# Fitting an antibody to a monooxygenase surface of charges and rings

How does an antibody grip a surface where lysines, arginines and glutamates sit among aromatic rings and prolines? Charged groups need polar partners to make up for lost water, while the rings beside them call for close nonpolar packing. That is the problem at this site on an antibiotic biosynthesis monooxygenase from the Bacteroidota/Chlorobiota group.

Target sequence: MPKPLIRIVTMTFRPECAAAFVQLFDSVSDRIRRSPGCRHLTLLRDVDHPARFTTYSVWDSQDHLDDYRATTLFETTWKETKSMFAEPPVATSYVVERSDGAITSNQPLAGT

Starting antibody Fv: VH: EVQLVESGGGLIQPGGSLRLSCAASGFTFSKYDMSWVRQAPGKGLEWVSVILVTGITNYADSVKGRFTISRDNSKNTLYLQMSSLRAEDTAVYYCAREKFFRFDYWGQGTMVTVSS VL: DIQMTQSPFTLSASVGDRVTITCRASQSVDIFFNWYQQKPGKAPKLLIYAIKKLQSGVPSRFSGSESGTDFTLTISSLQPEDFATYYCQQDFGSAWTFGQGTKVEIK

Modelled complex:
């Protein structure tokens, strides 16, 4: 059984661009989430760095992530996003090695 | 057939200004991000600036504040306005089309020489 | 900025040789990695994009691969038209950066 792929992308924006990035994410997030094989998509903001954000996404496989990255949706989104960076982004992919709970759902235990 | 033709290069004194043009044909110009890439004599390639289809621009640190990229989609033309020119700006300047995170077509370049 | 370091700077080879050129990125650039060929007095030409995908019209003797942040361009059997300078390039960050180039010369 192939394990799902966890994709983590951390981005540090110029301070004046932080709000514009959140607006961009909001304008595309539903379309990204509906991409074939996308199980989860969350945008996180660093508690100590208000212009630093991390996307947490879950994909059925590397091939599904690769297919998404070959789309016009990804091309236009990433080109606009990276134009706002203050620092180079960091992107890393993982498979789950150990888990104590559901990792593949966005908010499995709301209110707990 | 995709064609990119740069013009406007020449000899200029330090501190001077120059505007480069790139005439595009053979594709729908307004649908592509466009970049300037330069190459100093005997040296490697250096990205200079990009303009996205959205109008968003970005610049290499070495030219930020001195160069302005622009485009006129009605004339299928990309521009680079250069000011406060320095000797280290001496290079062949290429116009490059970007698609899916690569420069898939390049012009033949125009030479800019900054010398007293 | 993401730095791209090529090696070797110059490589001497004969027609028919297998040639490899290495490029190291200062961090992961994900799939946003390309190779270009430039002949003297000419504009660069895209060879390989997304690490290993051949641009239309590029002969199959060219191939790209990766190991971590190390990228390799391979020419399986060097031809006379392959004597040129090769550049790697990343398009992951906000600034596009190129390697310094590797000149492939006739031995």
């Amino acid at each position: 059984m192939p394990k799902p792929l966890i994709r983590i992308v951390t981005m540090t924006f110029r301070p004046e661009c932080a709000a514009a990035f959140v607006q961009l994410f909001d304008s595309v997030s539903d379309r990204i989430r509906r991409s074939p094989g996308c199980r989860h998509l969350t945008l996180l903001r660093d508690v100590d760095h208000p212009a630093r954000f991390t996307t947490y996404s879950v994909w059925d496989s590397q091939d599904h992530l690769d297919d998404y990255r070959a789309t016009t949706l990804f091309e236009t989104t990433w080109k606009e996003t990276k134009s706002m960076f203050a620092e180079p982004p960091v992107a890393t992919s993982y498979v789950v090695e150990r888990s104590d709970g559901a990792i593949t759902s966005n908010q499995p235990l709301a209110g707990t | 057939e995709v064609q990119l033709v740069e013009s406007g290069g020449g000899l200029i004194q330090p501190g001077g200004s120059l505007r480069l043009s790139c005439a595009a044909s053979g594709f729908t110009f307004s649908k592509y991000d466009m970049s300037w890439v330069r190459q100093a004599p005997g040296k490697g390639l250096e990205w200079v600036s990009v303009i996205l289809v959205t109008g968003i621009t970005n610049y290499a640190d070495s030219v930020k504040g001195r160069f302005t990229i622009s485009r006129d989609n009605s004339k299928n033309t990309l521009y680079l306005q250069m000011s406060s020119l320095r000797a280290e700006d001496t290079a062949v300047y290429y116009c490059a089309r970007e698609k899916f995170f690569r420069f898939d077509y390049w012009g033949q370049g125009t030479m800019v020489t900054v010398s007293s | 900025d993401i730095q791209m370091t090529q090696s070797p700077f110059t490589l001497s080879a004969s027609v028919g040789d297998r040639v490899t050129i290495t490029c190291r990125a200062s961090q992961s650039v994900d799939i946003f990695f390309n190779w270009y060929q430039q002949k003297p007095g000419k504009a660069p030409k895209l060879l390989i994009y997304a690490i290993k995908k051949l641009q239309s019209g590029v002969p199959s003797r060219f191939s790209g691969s990766e190991s971590g942040t190390d990228f390799t361009l391979t020419i399986s059997s060097l031809q006379p038209e392959d004597f040129a300078t090769y550049y790697c390039q990343q398009d992951f960050g906000s600034a596009w950066t190129f390697g310094q180039g590797t000149k492939v010369e006739i031995k």

Numbering runs sequentially along each chain rather than following an antibody scheme. Each step makes one substitution in the template, the best design so far. All structures and effects on binding are computed, and none has been tested experimentally.

## Step 1: heavy-chain I56T

Q: Would the I56T variant lose grip on the target?

A: No, its predicted grip tightens. In CDR-H2, Ile56 only packs against target Glu80, whereas threonine hydrogen-bonds to it, and heavy-chain Thr54 joins in. A hydroxyl probably suits this carboxylate better than hydrocarbon does. I56T enters the template.

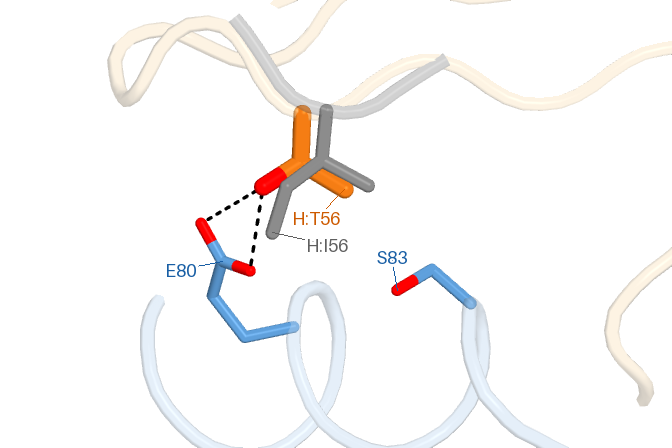
Heavy-chain I56T near target Glu80 and Ser83, with the old side chain gray, the new one orange and target residues blue. The close-ups each come from a single predicted structure, whose polar contacts are dashed; the description keeps to bonds found in a majority of the models.

## Step 2: light-chain S94L

Q: Does the S94L variant bind less or more avidly than the template?

A: Far less avidly, the prediction says. Ser94 in CDR-L3 grazes target Lys82 and Phe85, while leucine packs on Phe85, Ala86 and Glu87. Across the interface, heavy-chain Lys99 loses its salt bridge to target Glu75, suggesting that the extra bulk shifts the antibody.

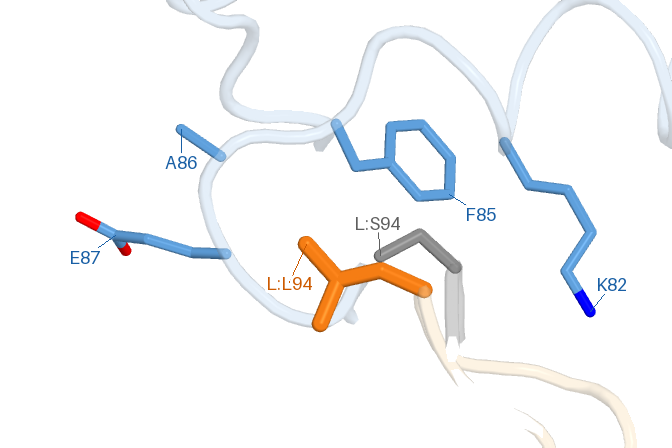
Light-chain S94L with target Lys82, Phe85, Ala86 and Glu87.

## Step 3: light-chain K53N

Q: After K53N, is binding stronger or weaker?

A: Apparently neither; modeled binding is about the same. Neither lysine nor asparagine makes steady contact with the target from this CDR-L2 position, which likely explains the indifference. The template keeps Lys53.

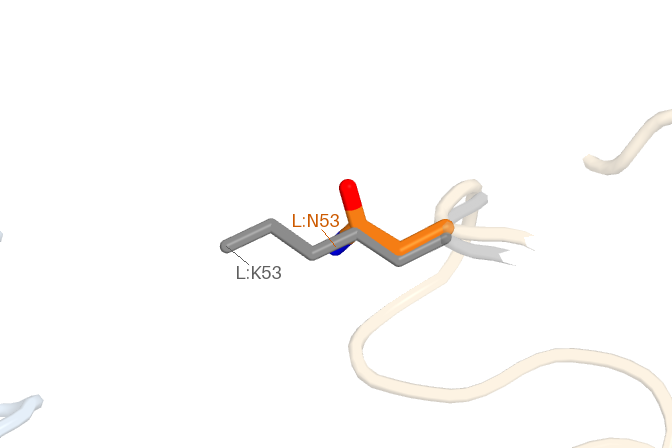
Light-chain K53N, with no target residue close enough to draw.

## Step 4: heavy-chain L52R

Q: Would L52R loosen the antibody's hold?

A: Yes, the predicted loss is large. Leu52 in CDR-H2 packs against target Lys79 and Glu80. The arginine variant cannot be placed reliably, so its contacts are unknown. A long cation beside Lys79 may be unwelcome, but that is conjecture.

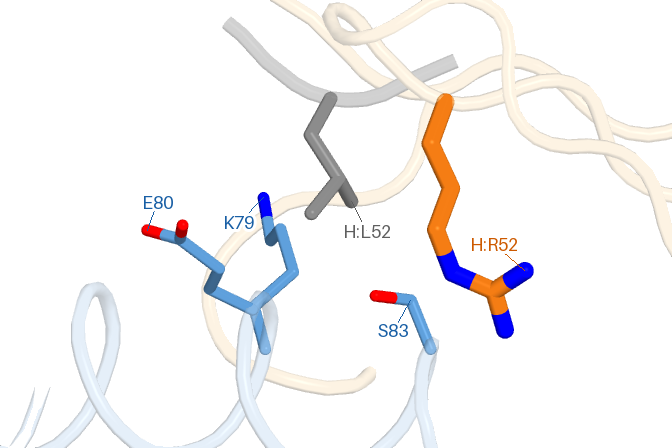
Heavy-chain L52R with target Lys79, Glu80 and Ser83.

## Step 5: light-chain F32L

Q: How does the F32L variant compare with the template?

A: It is expected to bind far less avidly. Phe32 in CDR-L1 rests against target Phe74 and Trp78, while leucine reaches only Phe74. Contacts form elsewhere, but the salt bridge from heavy-chain Lys99 to target Glu75 goes. A flat ring seems to fit this aromatic patch better than a branched chain.

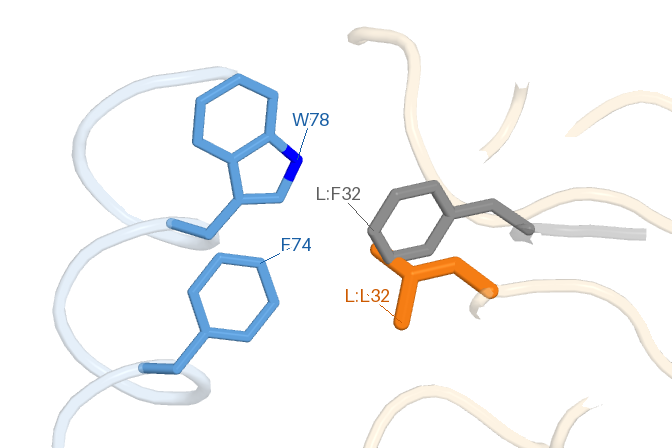
Light-chain F32L with target Phe74 and Trp78.

## Step 6: light-chain G93Y

Q: After G93Y, does the antibody bind more or less avidly?

A: Much less avidly, according to the model. Gly93 in CDR-L3 hydrogen-bonds through its backbone to target Lys82. Tyrosine gives that up to pack on target Phe85, Glu87, Pro88 and Pro89 and bond to the Ala86 backbone. The broader contact apparently cannot make up for disturbing a close backbone fit.

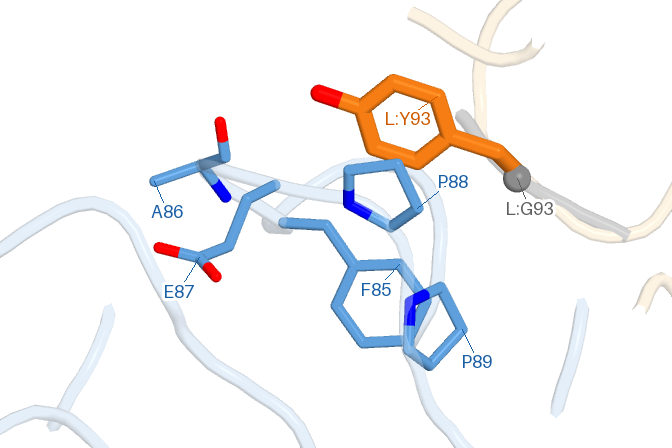
Light-chain G93Y with the target stretch from Phe85 to Pro89.

## Step 7: light-chain F92W

Q: If the F92W variant were made, would its grip slip?

A: No, it is predicted to hold more tightly. Phe92 in CDR-L3 packs on target Trp78 and Pro89. Tryptophan keeps both, reaches Ala91 and hydrogen-bonds to the Pro89 backbone. The indole's larger face and NH donor plausibly both help. F92W joins I56T in the template.

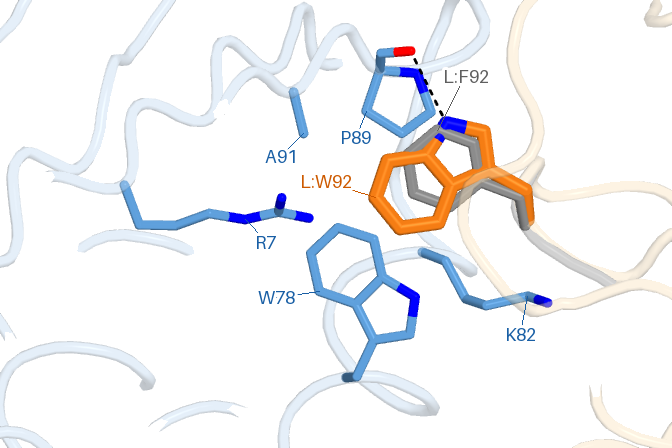
Light-chain F92W with target Arg7, Trp78, Lys82, Pro89 and Ala91.

## Step 8: light-chain D30H

Q: Is the D30H variant a weaker or stronger binder than the template?

A: Far weaker, by prediction. Asp30 in CDR-L1 forms salt bridges with target Arg7 and Arg69. Histidine hydrogen-bonds to Arg7 and packs on target Ala91, but offers no negative charge, which is probably what these arginines need.

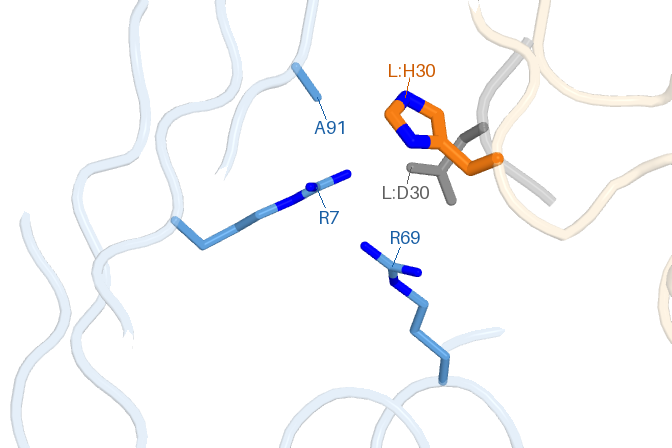
Light-chain D30H with target Arg7, Arg69 and Ala91.

## Step 9: light-chain S94G

Q: After S94G, which way does binding move?

A: Hardly at all in the model. Glycine, like serine, only brushes target Lys82 and Phe85. Given the leucine result, staying small seems to matter more here than having a hydroxyl. Ser94 stays.

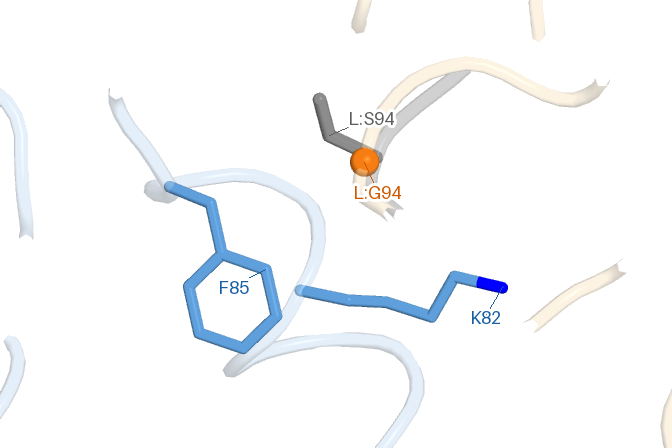
Light-chain S94G with target Lys82 and Phe85.

## Step 10: heavy-chain F100H

Q: Would F100H cost the antibody some grip?

A: No, the computed grip stays about the same. Phe100 in CDR-H3 packs on target Ala70, Thr71 and Glu75, with a backbone hydrogen bond to Glu75. Histidine keeps that bond and trades the packing for side-chain hydrogen bonding to Glu75, perhaps an even exchange. The template retains Phe100.

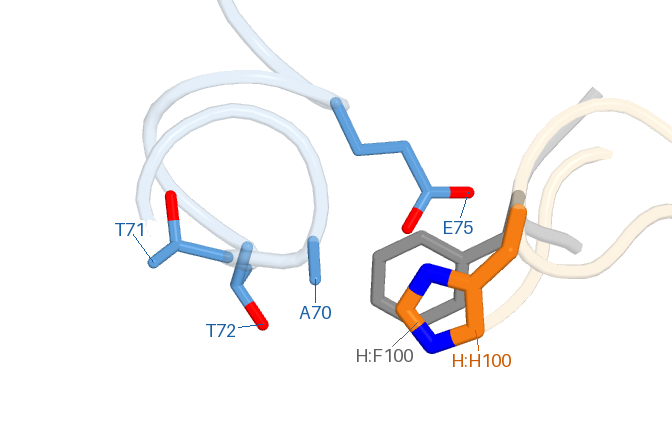
Heavy-chain F100H with target Ala70, Thr71, Thr72 and Glu75.

## Step 11: light-chain I31V

Q: Does the I31V variant bind less or more avidly than the template?

A: About equally avidly, as modeled. Ile31 in CDR-L1 packs against target Arg69, which the shorter valine scarcely reaches. That packing seems to contribute little, and Ile31 remains.

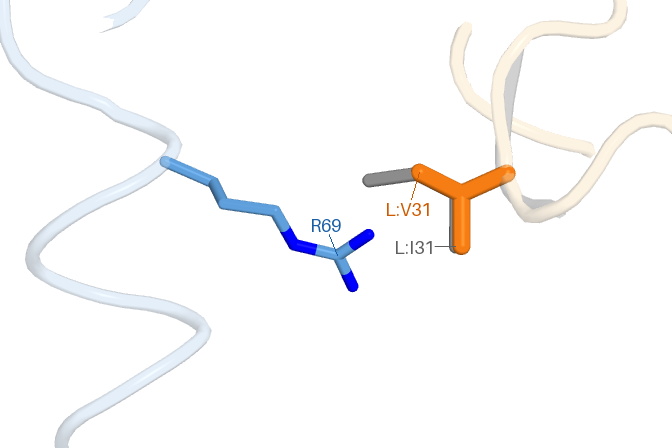
Light-chain I31V with target Arg69.

## Step 12: light-chain I31D

Q: After I31D, is binding tighter or looser?

A: Apparently neither; the prediction barely moves. Aspartate replaces isoleucine's packing on target Arg69 with a salt bridge. Light-chain Asp30 already pairs with that arginine, so another carboxylate may only repay the cost of shedding its water. The template is unchanged.

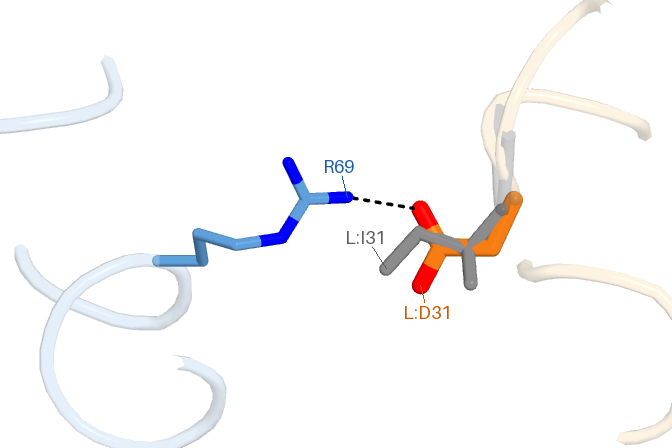
Light-chain I31D with target Arg69.

## Step 13: light-chain G93T

Q: Would the G93T variant lose grip?

A: Yes, its predicted grip loosens. Threonine preserves glycine's backbone bond to target Lys82 and adds packing on Pro88, but heavy-chain Leu52 and Thr54 lose touch with target Glu80. Together with tyrosine, this suggests that added bulk here disturbs the fit even when the backbone bond survives.

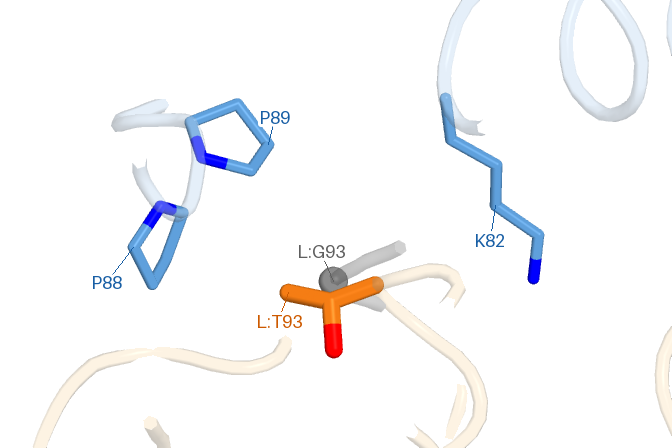
Light-chain G93T with target Lys82, Pro88 and Pro89.

## Step 14: heavy-chain F101M

Q: How avidly does the F101M variant bind relative to the template?

A: Less avidly, in the calculation. Phe101 in CDR-H3 lies against target Phe74, Glu75, Trp78 and Lys79, while methionine just skims Glu75 and Lys79. A flexible chain seems a poor stand-in for a broad ring on this helical surface.

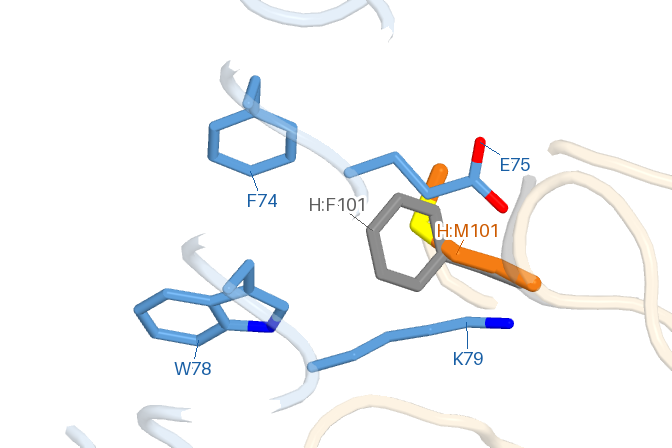
Heavy-chain F101M with target Phe74, Glu75, Trp78 and Lys79.

## Step 15: heavy-chain L52N

Q: After L52N, does the antibody bind more or less avidly?

A: Less avidly, the model suggests. Leucine's packing on target Lys79 and Glu80 gives way to no lasting contact, and heavy-chain Thr54 and Thr56 lose their hydrogen bonds to Glu80. With arginine also faring poorly, this position seems to favor a nonpolar side chain against the hydrocarbon stems of those charged residues.

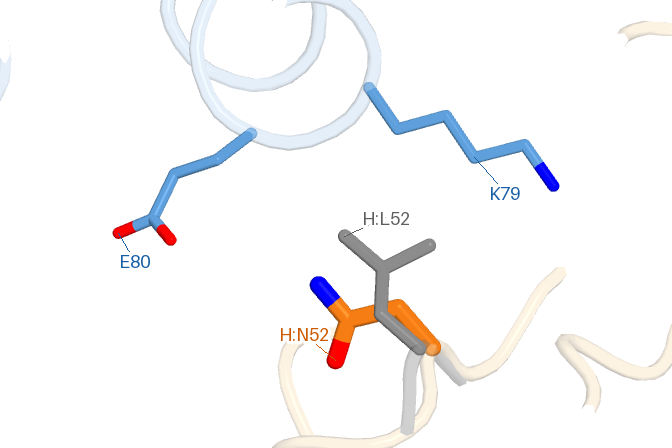
Heavy-chain L52N with target Lys79 and Glu80.

## Step 16: light-chain W96R

Q: Would W96R weaken the hold on the target?

A: No, the hold is predicted to strengthen. Trp96 in CDR-L3 makes only glancing contact with target Lys82, and arginine puts a like charge near it, which would ordinarily repel. Heavy-chain Asn58 gains a hydrogen bond to the target's Ser83 backbone, but the contacts do not clearly explain the gain. W96R enters the template.

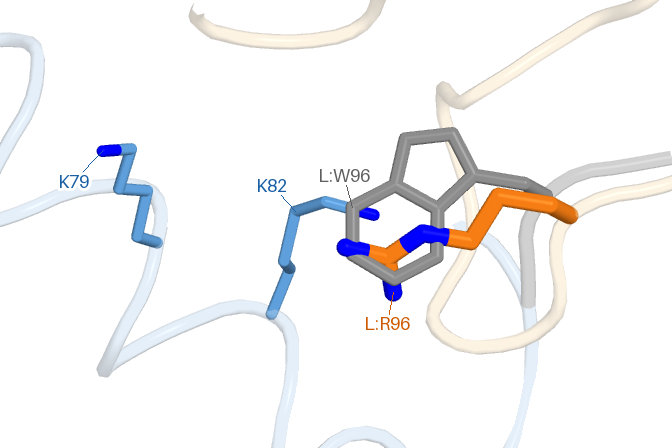
Light-chain W96R with target Lys79 and Lys82.

## Step 17: light-chain D91N

Q: Does the D91N variant bind less or more avidly than the template?

A: About equally avidly, by prediction. Asp91 in CDR-L3 holds target Lys82 with a backbone hydrogen bond and a salt bridge. Asparagine keeps the former and replaces the latter with a neutral hydrogen bond, which seems sufficient. Asp91 stays.

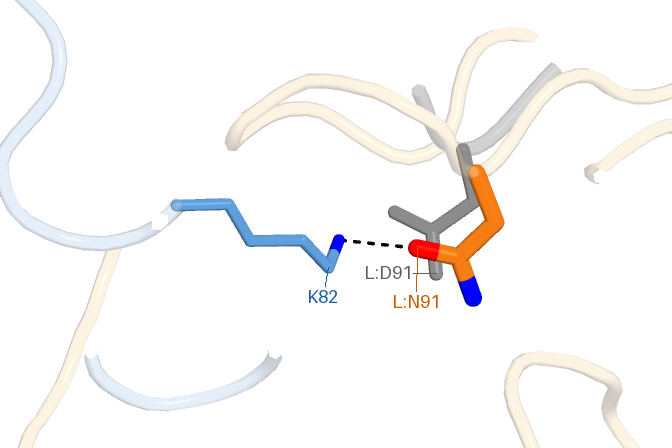
Light-chain D91N with target Lys82.

## The combined design: I56T, F92W and W96R

The best design carries heavy-chain I56T with light-chain F92W and W96R. It is predicted to bind far better than the starting antibody, and its interface is modeled with confidence.

Final sequence: VH: EVQLVESGGGLIQPGGSLRLSCAASGFTFSKYDMSWVRQAPGKGLEWVSVILVTGTTNYADSVKGRFTISRDNSKNTLYLQMSSLRAEDTAVYYCAREKFFRFDYWGQGTMVTVSS VL: DIQMTQSPFTLSASVGDRVTITCRASQSVDIFFNWYQQKPGKAPKLLIYAIKKLQSGVPSRFSGSESGTDFTLTISSLQPEDFATYYCQQDWGSARTFGQGTKVEIK

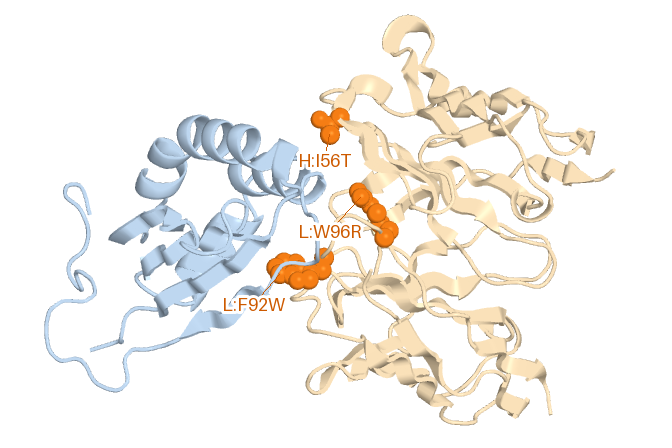
The final complex, with the target pale blue, the antibody pale orange and side chains that differ from the start as orange spheres.

## What this target wants

The predictions favor rings against the target's nonpolar patch: light-chain Phe32 on Phe74, and light-chain Trp92 on Trp78, Pro89 and Ala91. They also favor phenylalanine over methionine at heavy-chain 101, although in the final model its neighbor Phe100 takes over the packing on the helix.

Among the charges, target Arg7 and Arg69 appear to want a carboxylate at light-chain 30. Target Lys79 pairs with heavy-chain Asp33 and shares nonpolar heavy-chain Leu52 with Glu80, which also takes hydrogen bonds from heavy-chain Thr54 and Thr56. Target Lys82 accepts aspartate or asparagine at light-chain 91 and bonds to the backbone of light-chain Gly93. Nearby, arginine is preferred to tryptophan at light-chain 96, for unclear reasons.

The models argue against bulk at light-chain 93 and 94, polar replacements for heavy-chain Leu52, removing the charge at light-chain 30, and swapping the interface rings for nonaromatic chains. An added contact is predicted to be worth little if it unsettles those already in place.